# A nanobody interface on a cyclophilin-like domain

The surface covered by this binder is built from several strands of the target, with adjoining loops and a short stretch of helix, and it presents aromatic side chains among smaller and more polar ones. The target is a cyclophilin TM1367-like domain-containing protein from Nitrospirota, and the sequence shown may be one domain of it. The binder is a nanobody of 113 residues.

Target sequence: MTAPAKRIRIIIGGVRLEAELRKTKTADEVYAALPVTAAISTWGEEFYFPISGVRDYRETATTQVKVGDIAFWGAGKVLAIFFGRTPMSVGIDPVPADRVNIIGTIIGDATKLRQVMDVATIQLEPV

Starting design: QVQLVESGGGLVQPGRSLRLSCAASGYSSNFLYMAWYRQAPGKQRELVASILHNGWTDYADSVKGRFTISRDNGKNTVYLQMNSLKPEDTAVYYCNVDSNSYWGQGTQVTVSS

In silico complex, binder last:
């Protein structure tokens, strides 16, 4: 029996979502850095924003992500949240600009984030 | 496929300036990540500076305060303003975008009296 997966809350304007973190060292460091309030940047249907104090242990290094994934991109020192196609997408799935380390996944419908693409600030907090 | 064309290198005396340019073309109108790398003879290619689509920059410690990276998203072009050049800056300079594994020819910068 292992400890339960950690959960976080994502708040952007009127949208509140929860995500389950992976049981990885990088995800644990992300959790330990919470709460985070940051300015959001967009790149297609991807939000990205800074997070400090996180080391990328590279448990995954992949360009294969899906809608709802949350990933750490060490080169940019950012978290990314994928909720649809990015400028690199060929099909319907998101494609990140570089290999990313997936640290968690949104529970439920991440496409609700399309409603808040004009909102300037994201909050992440532990559940 | 991404095409990268570096320009602006040359031979200059220490303390002088150069401005490098790199035009990127290919799959996207806006790359998320654009960067300058350099490679001196016998050394591994190293990151010099990077800039994200939103304008955030990062620099190698050896160039902080002397080099400035910038980009023009409308032209898919990244620039490197190199001030106070030192002989240690001598290298072939390359740009790259996103996770692209394709590299151009680079542009030679030589800092020598």
């Amino acid at each position: 029996m292992t400890a339960p997966a950690k959960r976080i809350r994502i708040i952007i304007g009127g949208v509140r979502l929860e995500a389950e973190l992976r049981k990885t060292k990088t995800a644990d460091e992300v959790y330990a850095a919470l709460p985070v309030t940051a300015a959001i940047s967009t790149w297609g249907e991807e939000f990205y924003f800074p997070i400090s104090g996180v080391r990328d242990y590279r448990e995954t290094a992949t360009t294969q992500v899906k809608v709802g994934d949350i990933a750490f991109w060490g080169a940019g020192k950012v978290l990314a949240i994928f909720f649809g196609r990015t400028p690199m997408s060929v099909g319907i799935d998101p494609v990140p600009a570089d290999r990313v380390n997936i640290i968690g996944t949104i529970i439920g419908d991440a496409t609700k984030l399309r409603q808040v693409m004009d909102v300037a600030t994201i909050q992440l907090e532990p559940v | 496929q991404v095409q990268l064309v570096e320009s602006g290198g040359g031979l200059v005396q220490p303390g002088r300036s150069l401005r490098l340019s790199c035009a990127a073309s290919g799959y996207s109108s806006n790359f998320l990540y654009m960067a300058w790398y350099r490679q001196a003879p016998g050394k591994q290619r190293e990151l010099v500076a990077s800039i994200l689509h939103n304008g955030w920059t990062d620099y190698a410690d050896s160039v902080k305060g002397r080099f400035t990276i910038s980009r023009d998203n409308g032209k898919n072009t990244v620039y490197l303003q190199m001030n106070s050049l030192k002989p240690e800056d001598t290298a072939v300079y390359y740009c790259n975008v996103d996770s692209n594994s394709y590299w151009g020819q680079g542009t030679q910068v030589t800092v020598s009296s």

All structures and changes in binding described here are computed, and none is confirmed by measurement.

The starting design uses all three binding loops, CDR1, CDR2 and CDR3. Each mutant is made from the best design so far and compared with it. Residues belong to the binder unless marked as the target's.

## CDR1 and CDR2 near target W43

The first mutant is L32K+H53N. In CDR1, L32 lies against target W43, Y48 and A97, while H53 in CDR2 rests on target W43. Set against the starting design, the mutant is predicted to be a weaker binder. It cannot be placed reliably on the target, so its contacts are unknown. A charged lysine may suit the largely nonpolar surroundings of L32 poorly, but either substitution could be responsible.

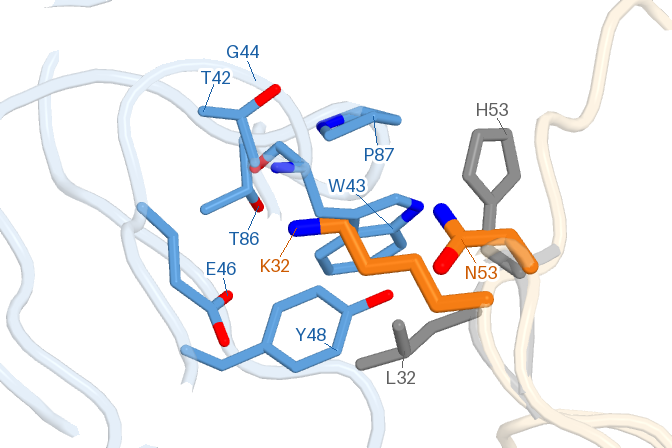
L32K+H53N is laid onto the earlier design's pose near target W43, E46 and Y48, with old side chains gray, new ones orange and target residues blue. Dashes in these pictures mark polar contacts in a single prediction; a bond that most other predictions lack is treated as absent in the text.

H53N alone replaces the ring that meets target W43 with a small amide. Predicted affinity falls relative to the starting design, and the binding geometry is again uncertain. This substitution is therefore unfavorable even without L32K, perhaps because asparagine offers the target tryptophan less flat surface.

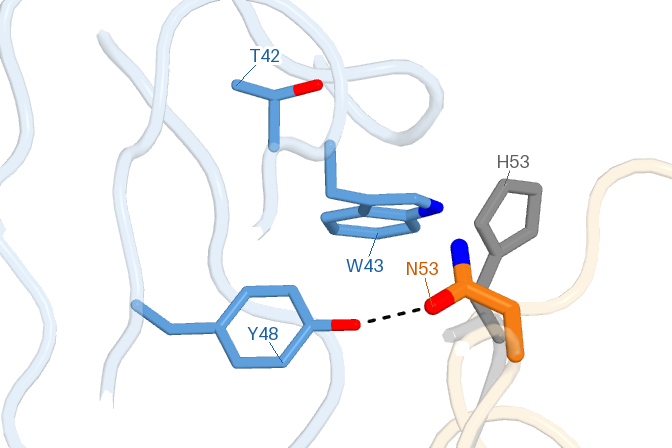
H53N is shown with target T42, W43 and Y48.

S28T+F31M alters two CDR1 residues: S28 has no steady contact with the target, and F31 only grazes target W43. The pair is predicted to weaken binding. No dependable model of the complex emerges, and the sparse original contacts do not explain the loss.

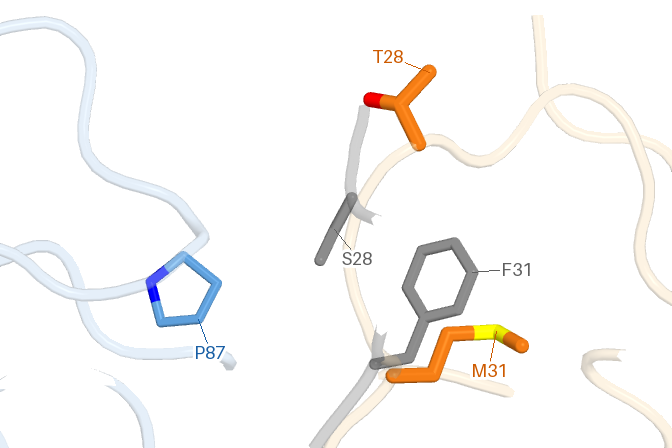
S28T+F31M is shown with target P87.

In Y27L+N54D, the original tyrosine leans on target M88, and the asparagine hydrogen bonds to target S41 and, through a backbone contact, to target Y48. Association is computed to be disfavored relative to the starting design, with no well-defined pose. Aspartate may be costly because it adds a charge and cannot donate a side-chain hydrogen bond, although its effect cannot be separated from that of Y27L.

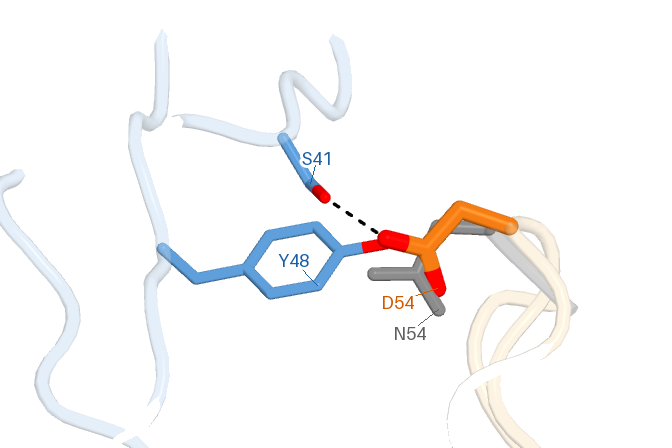
N54D is shown with target S41 and Y48.

L32P+S99A changes the leucine lying against target W43, Y48 and A97, together with a CDR3 serine that brushes target A97 and D98. The mutant is expected to lose affinity, and its placement is unresolved. Proline restricts the backbone and lacks the reach of leucine, which makes it a plausible but unisolated cause.

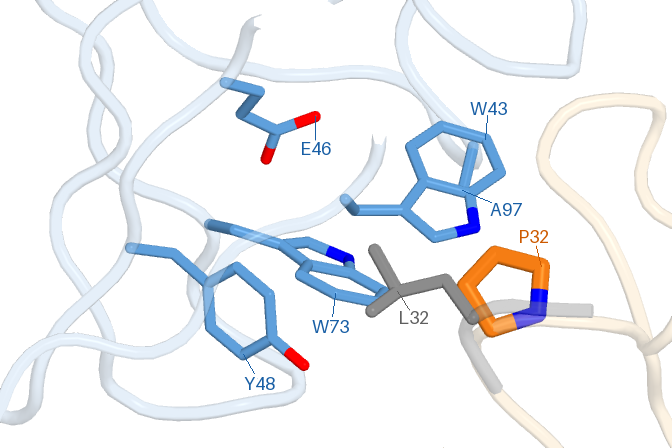
L32P is shown with target W43, Y48, W73 and A97.

## CDR3 and the target loops

D98R reverses the charge of a CDR3 residue that sits against target M88 and A97. Compared with the starting design, still the best so far, it is modelled as a weaker binder. Its contacts cannot be assigned with confidence. Arginine may be too long for the site, or its positive charge may be unwelcome there.

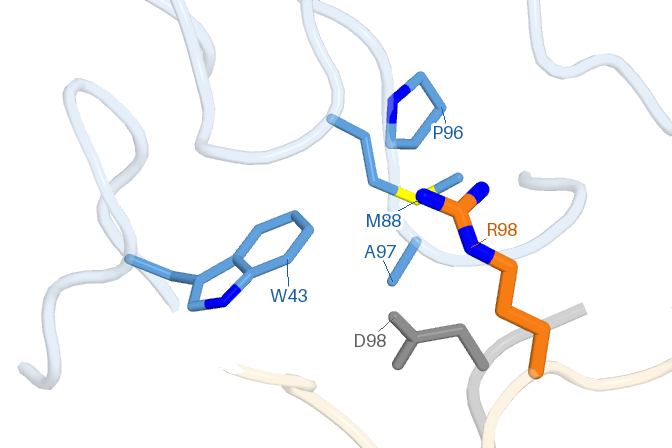
D98R is laid onto the earlier design's pose near target M88, P96 and A97.

D98L puts a nonpolar side chain in place of the same aspartate beside target M88 and A97. Predicted affinity stays about level, and the starting design is retained. L98 makes only glancing contact with target A97 and the target's own D98. The binder's negative charge thus appears dispensable in this background, while leucine seems to find little surface to bury.

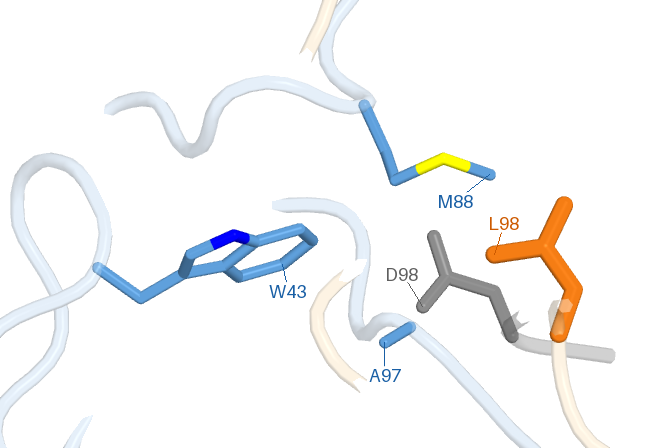
D98L is shown with target W43, M88 and A97.

## The surface around target Y48 and W73

L52F+S99A changes a CDR2 leucine that touches target W73 and the serine at the fringe of target A97 and D98. The pair is predicted to strengthen binding, and both substitutions are carried forward. F52 reaches target Y48, W73, G76 and V78, while A99 meets target W73.

Neighboring residues also adjust. H53 gains a hydrogen bond to target Y48 as N54 loses its backbone bond to that residue, and W56 exchanges target V78 for target A39 and I40. The phenyl ring probably fills the space among the target aromatics better than leucine does, but alanine may share the credit.

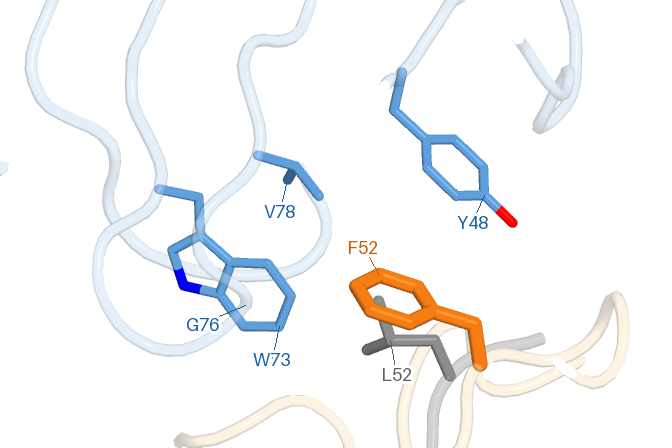
L52F is shown with target Y48, W73, G76 and V78.

F31T+F52G removes two rings, one skimming target W43 and the other seated among target Y48, W73, G76 and V78. Association is predicted to be strongly disfavored relative to the best design so far, and no reliable pose is found. Glycine would leave a gap and loosen CDR2, a likely cost to which F31T may add.

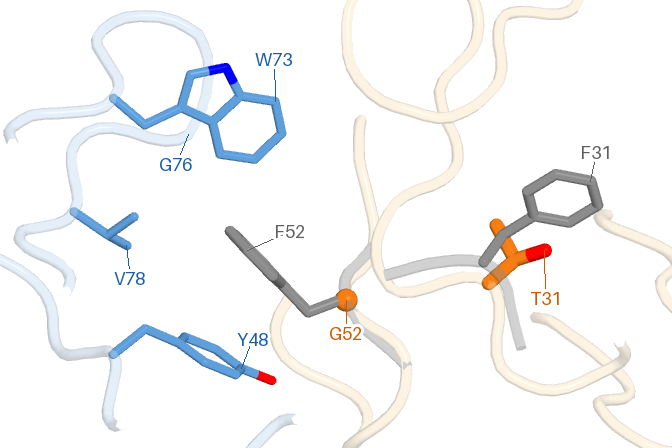
F31T+F52G is shown with target Y48, W73, G76 and V78.

N54H replaces the asparagine that now hydrogen bonds to target S41 and Y48. The mutant is expected to lose a great deal of affinity. Its bound arrangement is uncertain, but the result belongs to this substitution alone. The larger, rigid imidazole probably cannot reproduce the hydrogen-bond geometry of the amide.

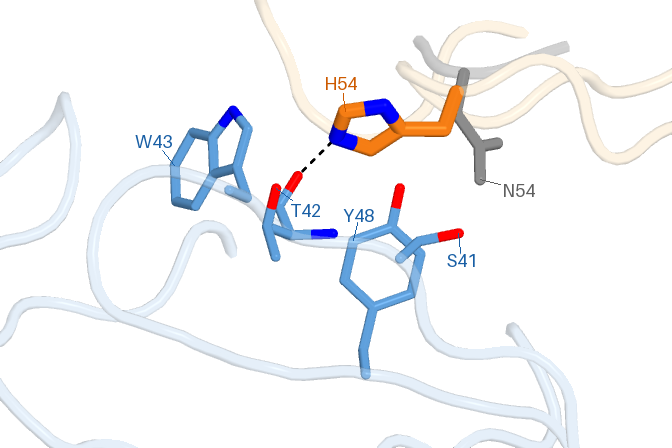
N54H is shown with target S41, T42, W43 and Y48.

Y33W enlarges a CDR1 residue that rests on target W73 and, in the best design so far, hydrogen bonds to the backbone of target A75. The mutant is predicted to be a far stronger binder, and W33 is carried forward. It keeps the contact with target W73 but loses the hydrogen bond. No new partner explains the gain, though the broader indole may cover the target tryptophan well enough to outweigh the lost polar interaction.

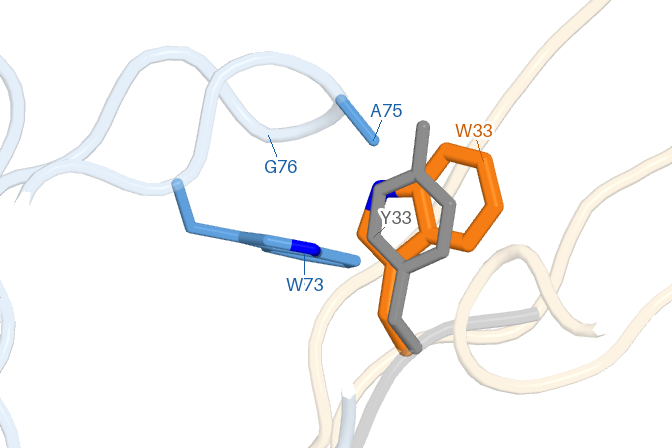
Y33W is shown with target W73, A75 and G76.

N54R+D98L changes the asparagine bonded to target S41 and Y48 and the aspartate lying against target A97. Computed affinity falls sharply relative to the best design so far. R54 loses the hydrogen bonds and merely skirts target S41, T42 and Y48, whereas L98 still meets target A97. W56 shifts from target A39 and I40 to target V78, and N30 loses a contact with target P87. Since D98L is neutral in the starting background, arginine is the likelier cause, apparently disturbing its neighbors as well as its own site.

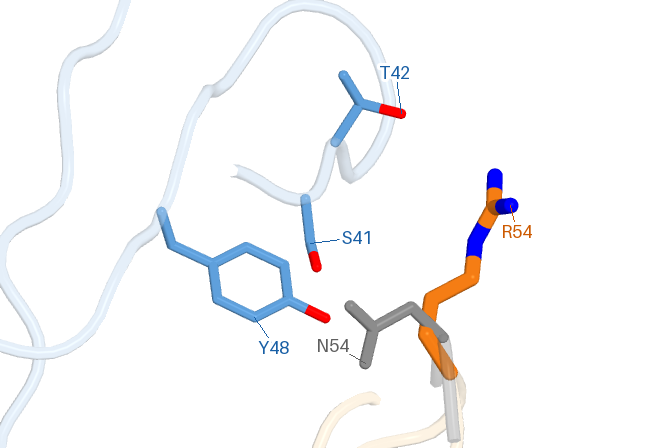
N54R is shown with target S41, T42 and Y48.

L32Y+F52Y places tyrosine at two nonpolar positions. L32 adjoins target W43, Y48 and A97, and F52 adjoins target Y48, W73, G76 and V78. The pair is predicted to weaken binding greatly and gives no trustworthy pose. Added bulk at position 32 or a buried hydroxyl at position 52 could each spoil a close fit.

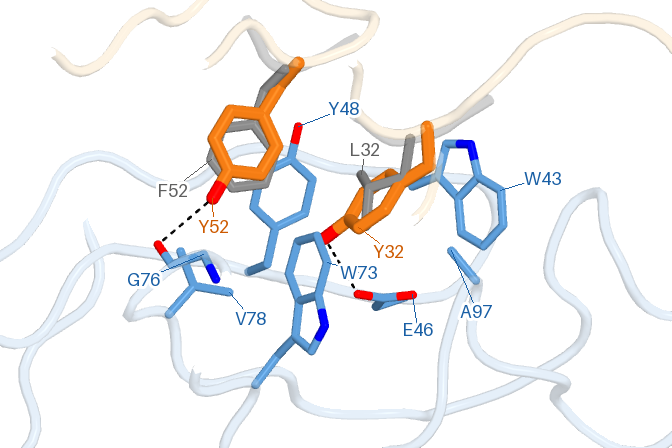
L32Y+F52Y is shown with target W43, Y48, W73 and V78.

N30W+F52W enlarges that same phenylalanine along with N30, which makes a backbone hydrogen bond to target W43 and touches target P87. Modelled association is heavily disfavored relative to the best design so far, and the new contacts cannot be established. One or both indoles may lack room, which suggests that the benefit of tryptophan at position 33 is specific to that site.

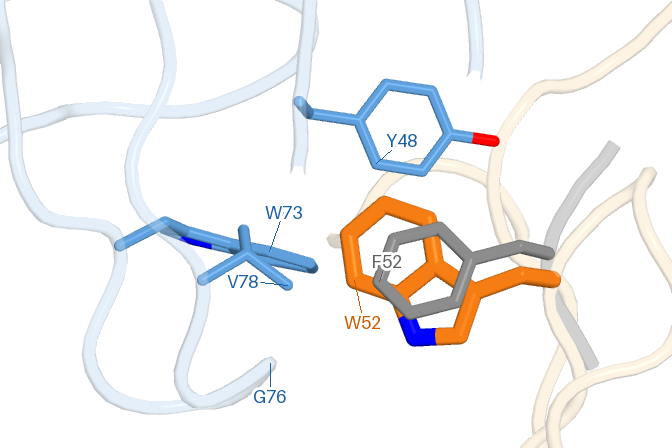
F52W is shown with target Y48, W73, G76 and V78.

## Polar side chains across the three loops

Y27Q+N30D changes the tyrosine beside target M88 and the asparagine that contacts target W43 and P87. The mutant is expected to gain affinity, and both substitutions are carried forward. Q27 still lies against target M88, but D30 loses the backbone hydrogen bond and the contact with target P87, retaining only a light touch on target W43. H53 also ceases to rest on target W43. These contacts do not explain the improvement, and neither substitution can be credited alone.

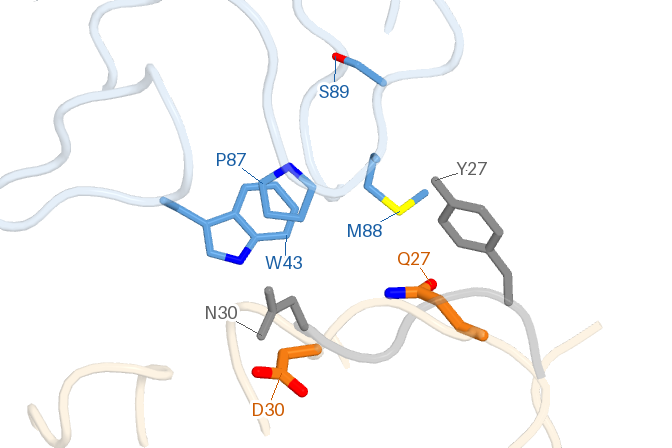
Y27Q+N30D is shown with target W43, P87, M88 and S89.

H53D replaces a histidine that now makes only marginal contact with target Y48. Set against the best design so far, the mutant is predicted to be a far weaker binder. Yet D53 forms a hydrogen bond to target Y48, and A99 gains contact with target D98, so the contacts do not account for the loss. Removing water from a carboxylate may cost more than the new bond returns. Taken with H53N, the result also suggests a role for the histidine ring itself.

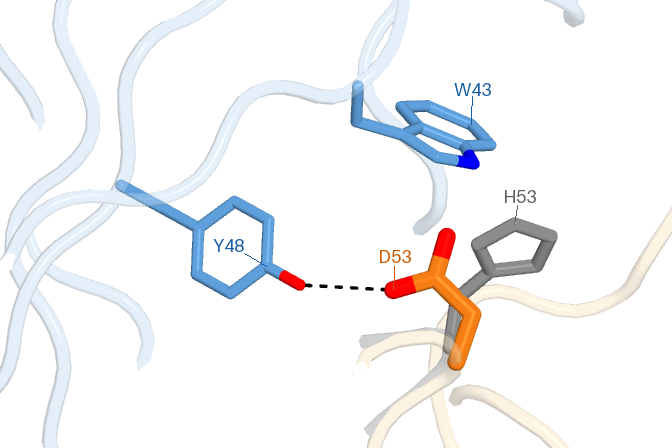
H53D is shown with target W43 and Y48.

D58V+D98N removes two negative charges: D58 in CDR2 forms a salt bridge with target K77, and the binder's D98 sits against target A97. Predicted affinity falls steeply relative to the best design so far. V58 touches target G76 in place of the salt bridge, while N98 stays against target A97. The lost ion pair is the more likely cause, given the earlier tolerance of uncharged leucine at position 98, but D58V is not tested alone.

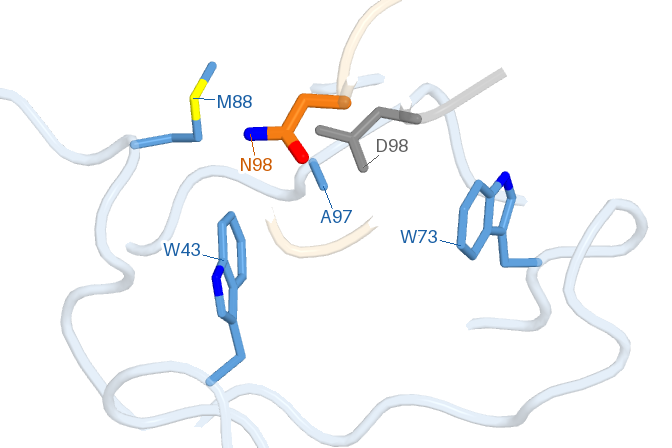
D98N is shown with target W43, W73, M88 and A97.

## The interface as a whole

The best design overall is Y27Q+N30D+Y33W+L52F+S99A. It is predicted to bind far better than the starting design, and its interface is modelled with confidence.

Final design: QVQLVESGGGLVQPGRSLRLSCAASGQSSDFLWMAWYRQAPGKQRELVASIFHNGWTDYADSVKGRFTISRDNGKNTVYLQMNSLKPEDTAVYYCNVDANSYWGQGTQVTVSS

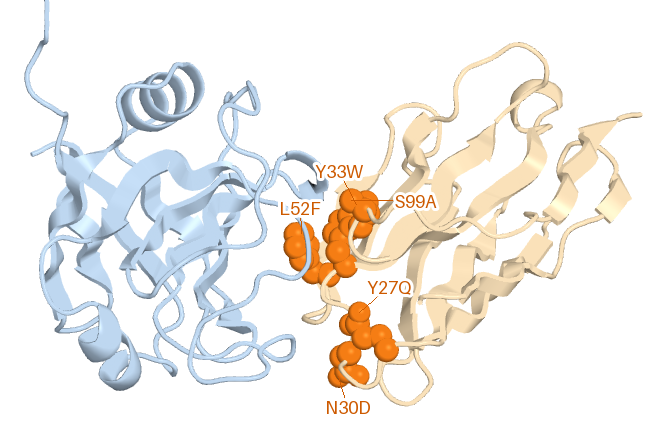
The final complex is shown with the target pale blue, the binder pale orange and the side chains that differ from the start as orange spheres.

The predictions favor a closely fitted nonpolar center over target W43, Y48 and W73, with leucine at binder position 32, tryptophan at 33 and phenylalanine at 52. The evidence is most direct for W33, since F52 enters together with the small A99. Beside this center, the favored design keeps a compact amide at 54 for hydrogen bonds to target S41 and Y48, histidine at 53, and an acidic residue at 58 opposite target K77. W56 spreads over target A39 to S41 and Y48 to P50, although no mutant tests it. Near the target loop bearing P87 and M88, the polar Q27 and D30 are favored as a pair.

The predictions argue against histidine at 54, asparagine or aspartate at 53, and arginine at 98, where leucine is tolerated in the starting background. With the caution due to paired substitutions, they also disfavor a charge at 54, replacement of F31 or L32, glycine or a larger aromatic at 52, and loss of the salt bridge at 58.